Engineer: The target is a DUF6527 family protein from Flavobacteriaceae, possibly a single domain of it.

Target sequence: MRALRNIIQNISTHFPWNRYTFRYVEDIPEYPARRILYIVGSIKSSWLLFFKCPCGCDKVIHLNLMEDESPRWSYTMIRNRVNIAPSIHRLKGCKSHFWIKKGRIIWCFH

Starting minibinder, 79 residues: QKFIKVKFPDEELNYDIIIIKKRKSIHVLLKNEKGEQYLWQFKLTKKGLVRIELPSNFGEVPPEAEELADRVVIEFLAQ

Backbone model:
Amino acid sequence: MRALRNIIQNISTHFPWNRYTFRYVEDIPEYPARRILYIVGSIKSSWLLFFKCPCGCDKVIHLNLMEDESPRWSYTMIRNRVNIAPSIHRLKGCKSHFWIKKGRIIWCFH
Amino acid sequence: QKFIKVKFPDEELNYDIIIIKKRKSIHVLLKNEKGEQYLWQFKLTKKGLVRIELPSNFGEVPPEAEELADRVVIEFLAQ
Repeated sequence: MRALRNIIQNISTHFPWNRYTFRYVEDIPEYPARRILYIVGSIKSSWLLFFKCPCGCDKVIHLNLMEDESPRWSYTMIRNRVNIAPSIHRLKGCKSHFWIKKGRIIWCFH
Repeated sequence: QKFIKVKFPDEELNYDIIIIKKRKSIHVLLKNEKGEQYLWQFKLTKKGLVRIELPSNFGEVPPEAEELADRVVIEFLAQ
């Protein structure tokens, strides 16, 4: 049953209205909106990705973009859609594990 | 923005420390040996520093990490 639920859940994230948008910001927002990826820093020097966890919990995720710090994530933009690598695996809390590809959440199930 | 790695001479700390300094805000990032990271945002106001609480990806923030972040900002601004 877990495998079927995983397939159904990933299908729903494929629809265009469930895609994440992005917003460049200078500072971390106090009241982040759902399904927005905040790219924090100056226009030419982003240092943090910040967004609400896609699982629907109240927690936020911040991902390091600085090249000389580990662990590190990177993003690319293709047709105004964000791709993030590597995958995001929360080790505590909801323990969500997913990719962000073309603004979609692609769930990884165990 | 400006990225500053901070060291305290003659002190063995369990965290790598990075300050991200902007015109009206300071972020402090602490990273321990396990790679767990804790992040604070401080706003520079006329009335002083205002700390904005951010949720942690890595569970409860250890009390010593919070104390270190406050110390880092205070000493940075005292320069």

Where is the site?

Analyst: It spans target strands bearing Trp47, Val60 and His62, and loops bearing Asp27, Ile28, Lys59, Glu69 and Arg90. All structures and binding effects here come from prediction, not laboratory measurement. The starting binder, our first parent sequence, has no reliable placement on the target.

Engineer: What do Leu39Tyr, in the binder's fourth strand, and Pro55Trp, in a loop, do?

Analyst: Predicted affinity falls. Both add aromatic bulk, but neither design docks convincingly, so contacts cannot explain the loss.

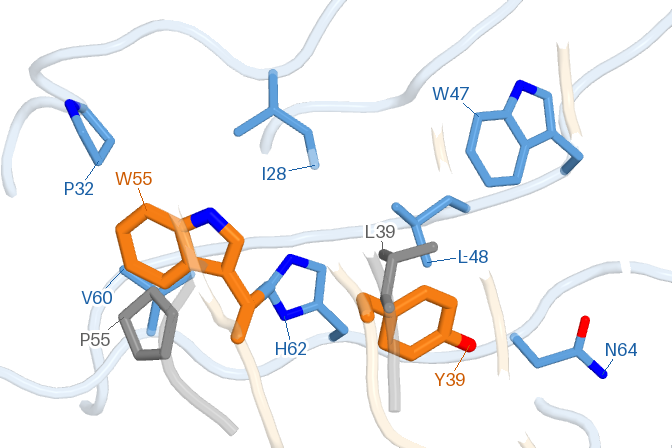
Leu39Tyr and Pro55Trp near target Ile28, Trp47 and His62, with old side chains gray, new ones orange and target residues blue. In every panel, a dashed line is a polar contact in that particular model; some don't hold up in repeat predictions, and the text doesn't count them.

Engineer: And the loop edits Leu54Ile and Asn57Met?

Analyst: Predicted affinity is about level. The binder's placement stays uncertain, and the parent sequence stands.

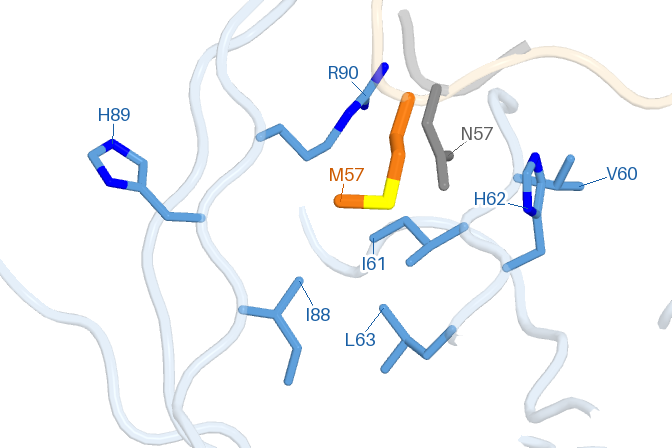
Asn57Met near target Val60, His62 and Arg90.

Engineer: How about Lys5Asn, in the first strand, with Leu39Ser?

Analyst: They are predicted to weaken binding. A positive charge and a hydrophobic side chain go, but there is no dependable complex to show which matters.

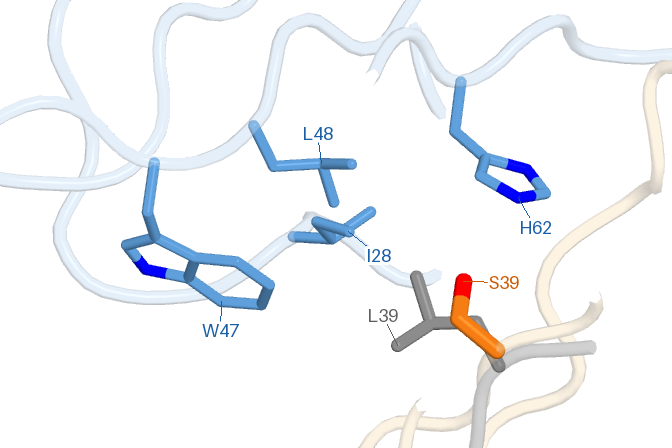
Leu39Ser near target Ile28, Trp47 and His62.

Engineer: What of Leu29Ala and Gln41Tyr, in the third and fourth strands?

Analyst: Predicted affinity falls. One side chain shrinks and the other turns aromatic, with the docking still too uncertain to suggest a cause.

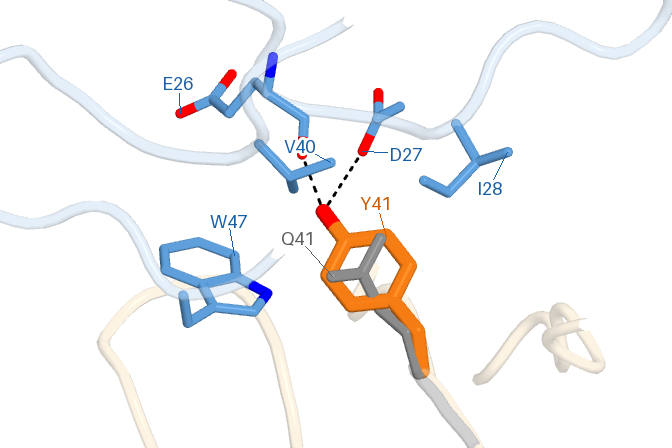
Gln41Tyr near target Asp27 and Ile28, with the old binder overlaid on the new pose.

Engineer: And Lys43Val, in the fourth strand, with the loop edit Phe58Val?

Analyst: The two valines are predicted to weaken binding, with no trustworthy contacts to explain why.

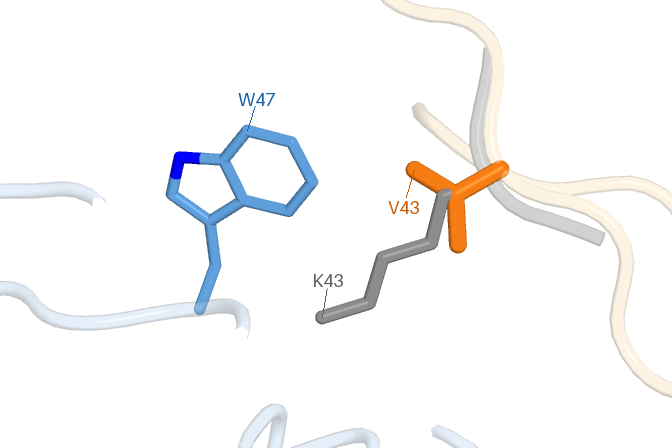
Lys43Val near target Trp47, with the old binder overlaid on the new pose.

Engineer: What about Asn57Gln and Phe58Asp, neighbors in that loop?

Analyst: Predicted affinity rises sharply, and this becomes the parent sequence. The binder now has a credible pose. Gln57 rests against target His62 and hydrogen-bonds to it, while Asp58 touches target Arg90 and Lys92, forming a salt bridge with the arginine. An acid plausibly suits that basic patch better than phenylalanine, though the edits share the credit.

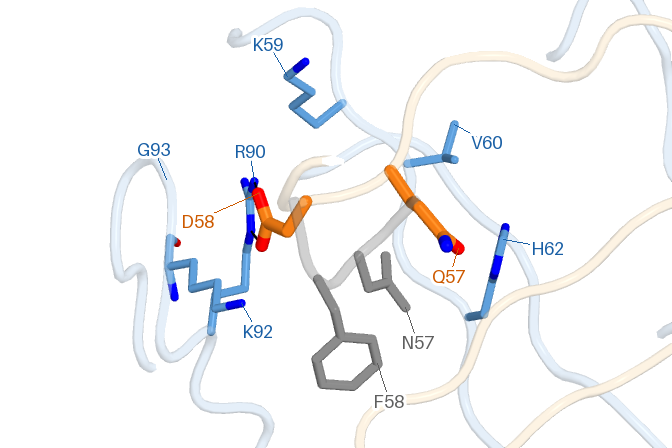
Asn57Gln and Phe58Asp near target His62, Arg90 and Lys92, with the old binder overlaid on the new pose.

Engineer: What does Leu54Gln do alone?

Analyst: Predicted affinity hardly moves, so the parent sequence stays. Leu54 lies against target Ile28, whereas glutamine finds no lasting partner, and binder Gln57 loses its hydrogen bond to target His62. That hydrophobic contact appears dispensable.

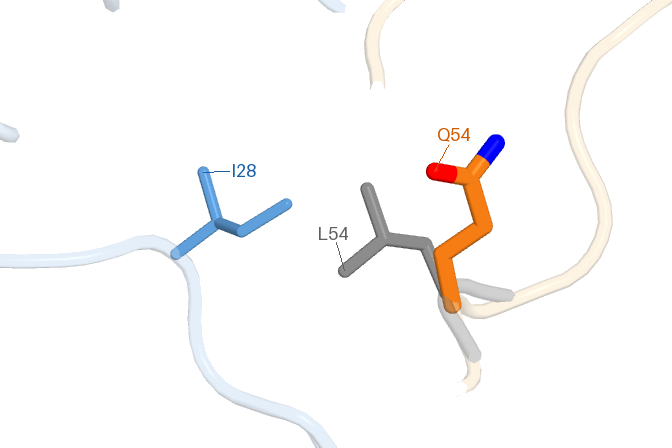
Leu54Gln beside target Ile28.

Engineer: And Ile20Asn with Gln37Glu, in the second and fourth strands?

Analyst: They are predicted to weaken binding greatly. Ile20 sits against target Trp47, while Gln37 only grazes target Asn64 and Pro71. After the edits, the pose is unreliable. Putting a polar group against the tryptophan is a likely cost, but the new charge may contribute.

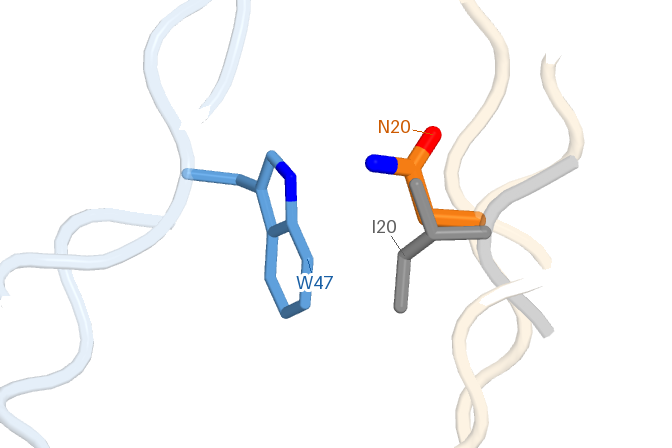
Ile20Asn beside target Trp47.

Engineer: How does Lys5Asn fare alongside the loop edit Ser56Trp?

Analyst: Predicted affinity falls. Lys5 forms salt bridges with target Asp68 and Glu69, which neutral asparagine cannot keep. Ser56 touches target Lys59 and makes a backbone-to-backbone hydrogen bond with target Val60. Tryptophan leans on Val60 and His62 but loses that bond, and binder Pro55 loses its packing against target Pro32, Phe50 and Val60. Either edit could be responsible.

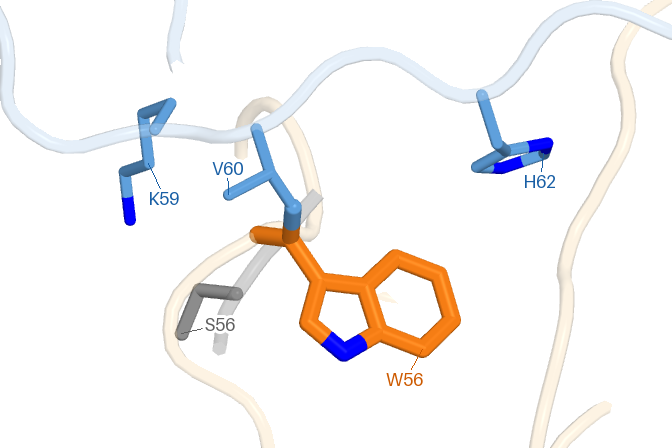
Ser56Trp near target Lys59, Val60 and His62.

Engineer: What about Leu39Gln with Gln57Leu?

Analyst: Predicted affinity drops steeply. Leu39 nestles among target Ile28, Trp47 and His62, and Gln57 hydrogen-bonds to that histidine. The edits put a polar group in a largely hydrophobic patch and remove a hydrogen-bonding side chain. Either might explain why the binder no longer docks convincingly.

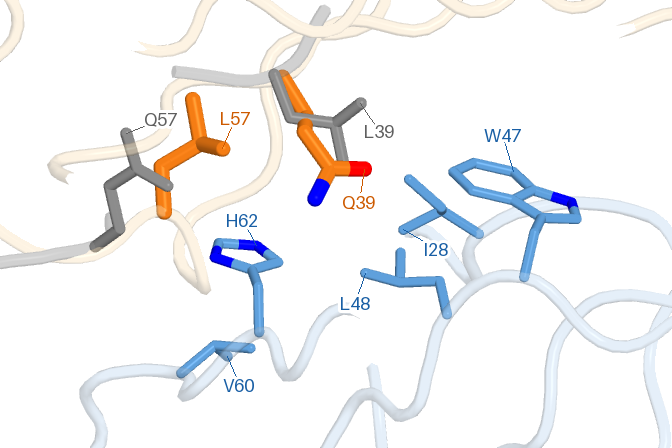
Leu39Gln and Gln57Leu near target Ile28, Trp47 and His62.

Engineer: And Ser56Lys with Gly59Asp, both in the loop?

Analyst: They are predicted to strengthen binding, and both enter the parent sequence. Lys56 keeps the backbone bond to target Val60. Binder Gly59 only brushes target Lys92, whereas Asp59 forms a salt bridge with the target's Lys59. Binder Gln57 gains contact with target Val60 and a hydrogen bond to the His62 backbone, although binder Asp58 loses its bridge to target Arg90. The new charge pair may help, but its effect is not isolated.

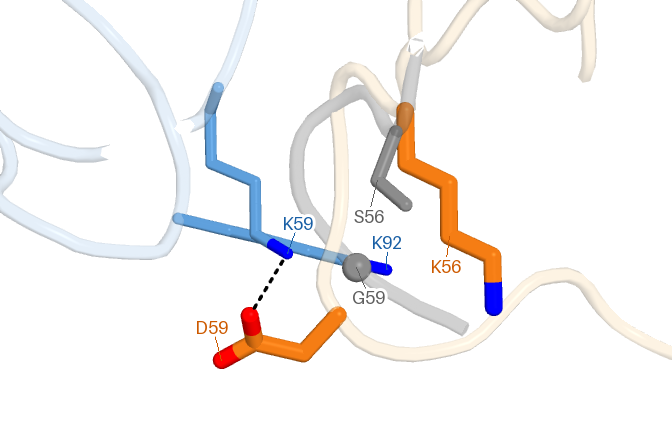
Ser56Lys and Gly59Asp near target Lys59 and Lys92.

Engineer: What happens with Ile18Leu, in the second strand, and Gln41Glu?

Analyst: Predicted affinity falls a long way. Ile18 contacts target Glu69, while Gln41 lies against target Ile28 and hydrogen-bonds to its backbone. The edited binder has no dependable pose. Glutamate lacks glutamine's hydrogen-bond donor and adds negative charge near target Asp27, a plausible penalty, though leucine's different branching could also matter.

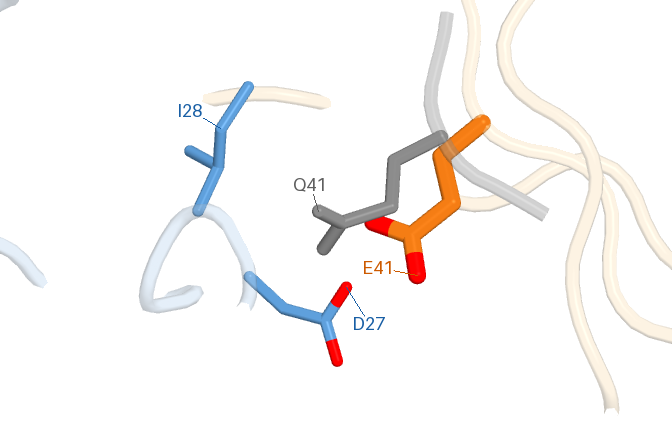
Gln41Glu near target Asp27 and Ile28.

Engineer: And Lys22Ser, in the loop after the second strand?

Analyst: Predicted affinity rises, and the parent sequence takes this edit. Lys22 has a salt bridge with target Asp27 and a hydrogen bond to the target's Glu26 backbone. Serine hydrogen-bonds to Asp27 instead, and binder Arg23 gains a salt bridge with Glu26. Binder Lys43 and Pro55 lose contact with target Asp27 and Glu30, respectively. Perhaps the shorter side chain lets this loop fit the acidic edge better.

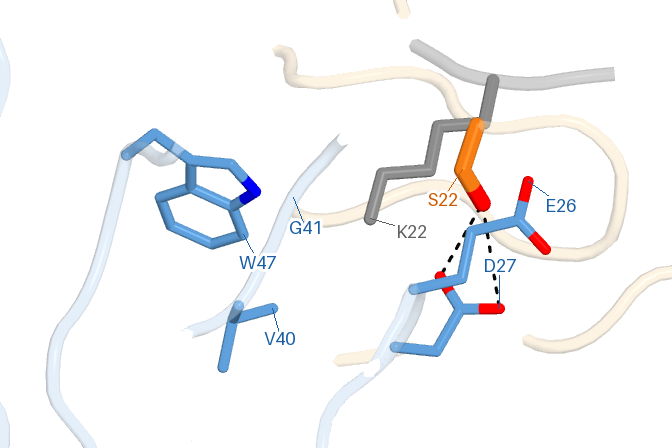
Lys22Ser near target Glu26 and Asp27.

Engineer: What of Phe3Arg, in the first strand, with Lys56Asn?

Analyst: The pair is predicted to weaken binding substantially. Phe3 packs against target Trp47 and Met66. Arginine keeps Met66 and hydrogen-bonds to target Ser45, but leaves Trp47, and binder Gln1 loses its hold on target Gly41 and Ser42. Asn56 preserves the backbone bond to target Val60, so the lost aromatic packing is the likelier cause.

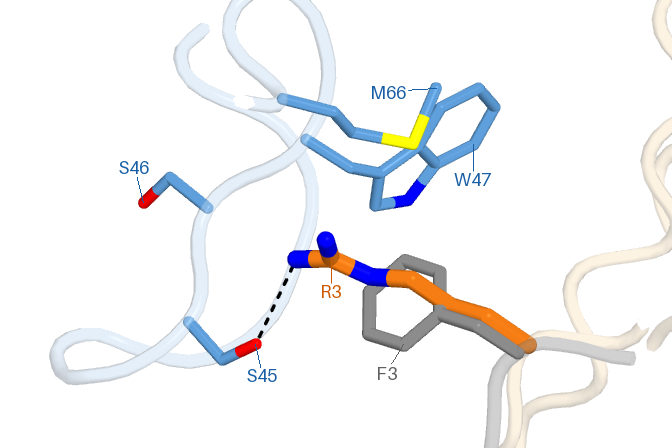
Phe3Arg near target Ser45, Trp47 and Met66.

Engineer: How about His27Gln, in the third strand?

Analyst: Predicted affinity is essentially unchanged, and the edit is not kept. Binder His27 contacts target Asp27, Ile28 and Trp47. Glutamine keeps Trp47 and hydrogen-bonds to Asp27, while the Ile28 contact and a hydrogen bond from binder Gln57 to target His62 disappear. Gains and losses may cancel.

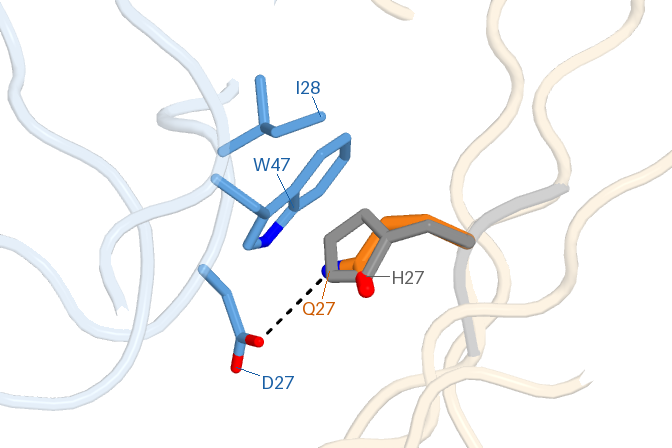
His27Gln near target Asp27, Ile28 and Trp47.

Engineer: And Gln1Met, at the binder's amino terminus, with Gln57Glu?

Analyst: There is a large fall in predicted affinity. Gln1 hydrogen-bonds to target Ser42 and Ser45, whereas methionine only packs, against target Gly41, Ser42 and Trp47. Glu57 still bonds to target His62 but loses glutamine's bond to that residue's backbone and its packing against target Val60. Binder Asp58 regains its salt bridge with target Arg90, while binder Asp59 loses its own with target Lys59. Both amides may matter.

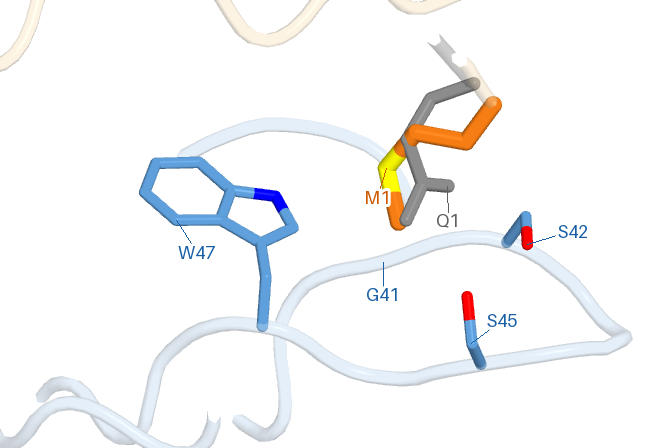
Gln1Met near target Gly41, Ser42, Ser45 and Trp47.

Engineer: Which design is best overall?

Analyst: The one carrying Lys22Ser, Ser56Lys, Asn57Gln, Phe58Asp and Gly59Asp. Its modelled interface is confident, and its predicted affinity is far above the start's.

Final sequence: QKFIKVKFPDEELNYDIIIIKSRKSIHVLLKNEKGEQYLWQFKLTKKGLVRIELPKQDDEVPPEAEELADRVVIEFLAQ

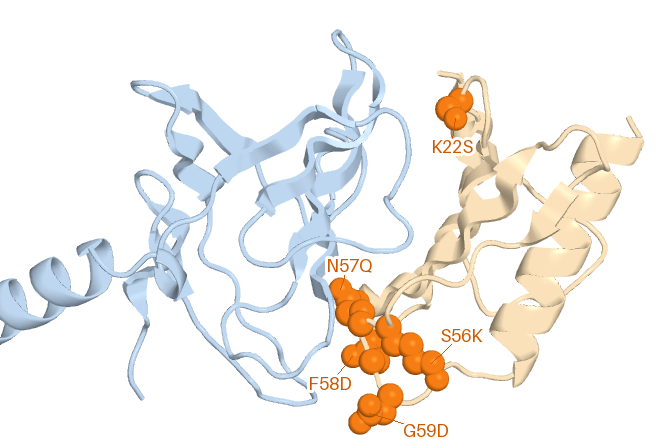
The final complex, with the target pale blue, the binder pale orange and side chains that differ from the start as orange spheres.

Engineer: What does this target want from a binder?

Analyst: The predictions favor hydrophobic side chains around target Trp47, supplied by binder Phe3, Ile20 and Leu39. Around them, they favor neutral amides that hydrogen-bond: binder Gln1 to target Ser42 and Ser45, Gln41 to the Ile28 backbone, and Gln57 to His62. Binder position 56 bonds to target Val60 through its backbone.

Complementary charges line the edges, with binder Lys5 facing target Asp68 and Glu69, Arg23 facing Glu26, and Asp58 and Asp59 near the target's basic loops. Small, polar serine is favored over lysine at binder position 22, while positions 27 and 54 tolerate glutamine.

The predictions argue against polar replacements around target Trp47, acids at binder positions 41 and 57, and tryptophan at 56, although each of these warnings rests on paired edits.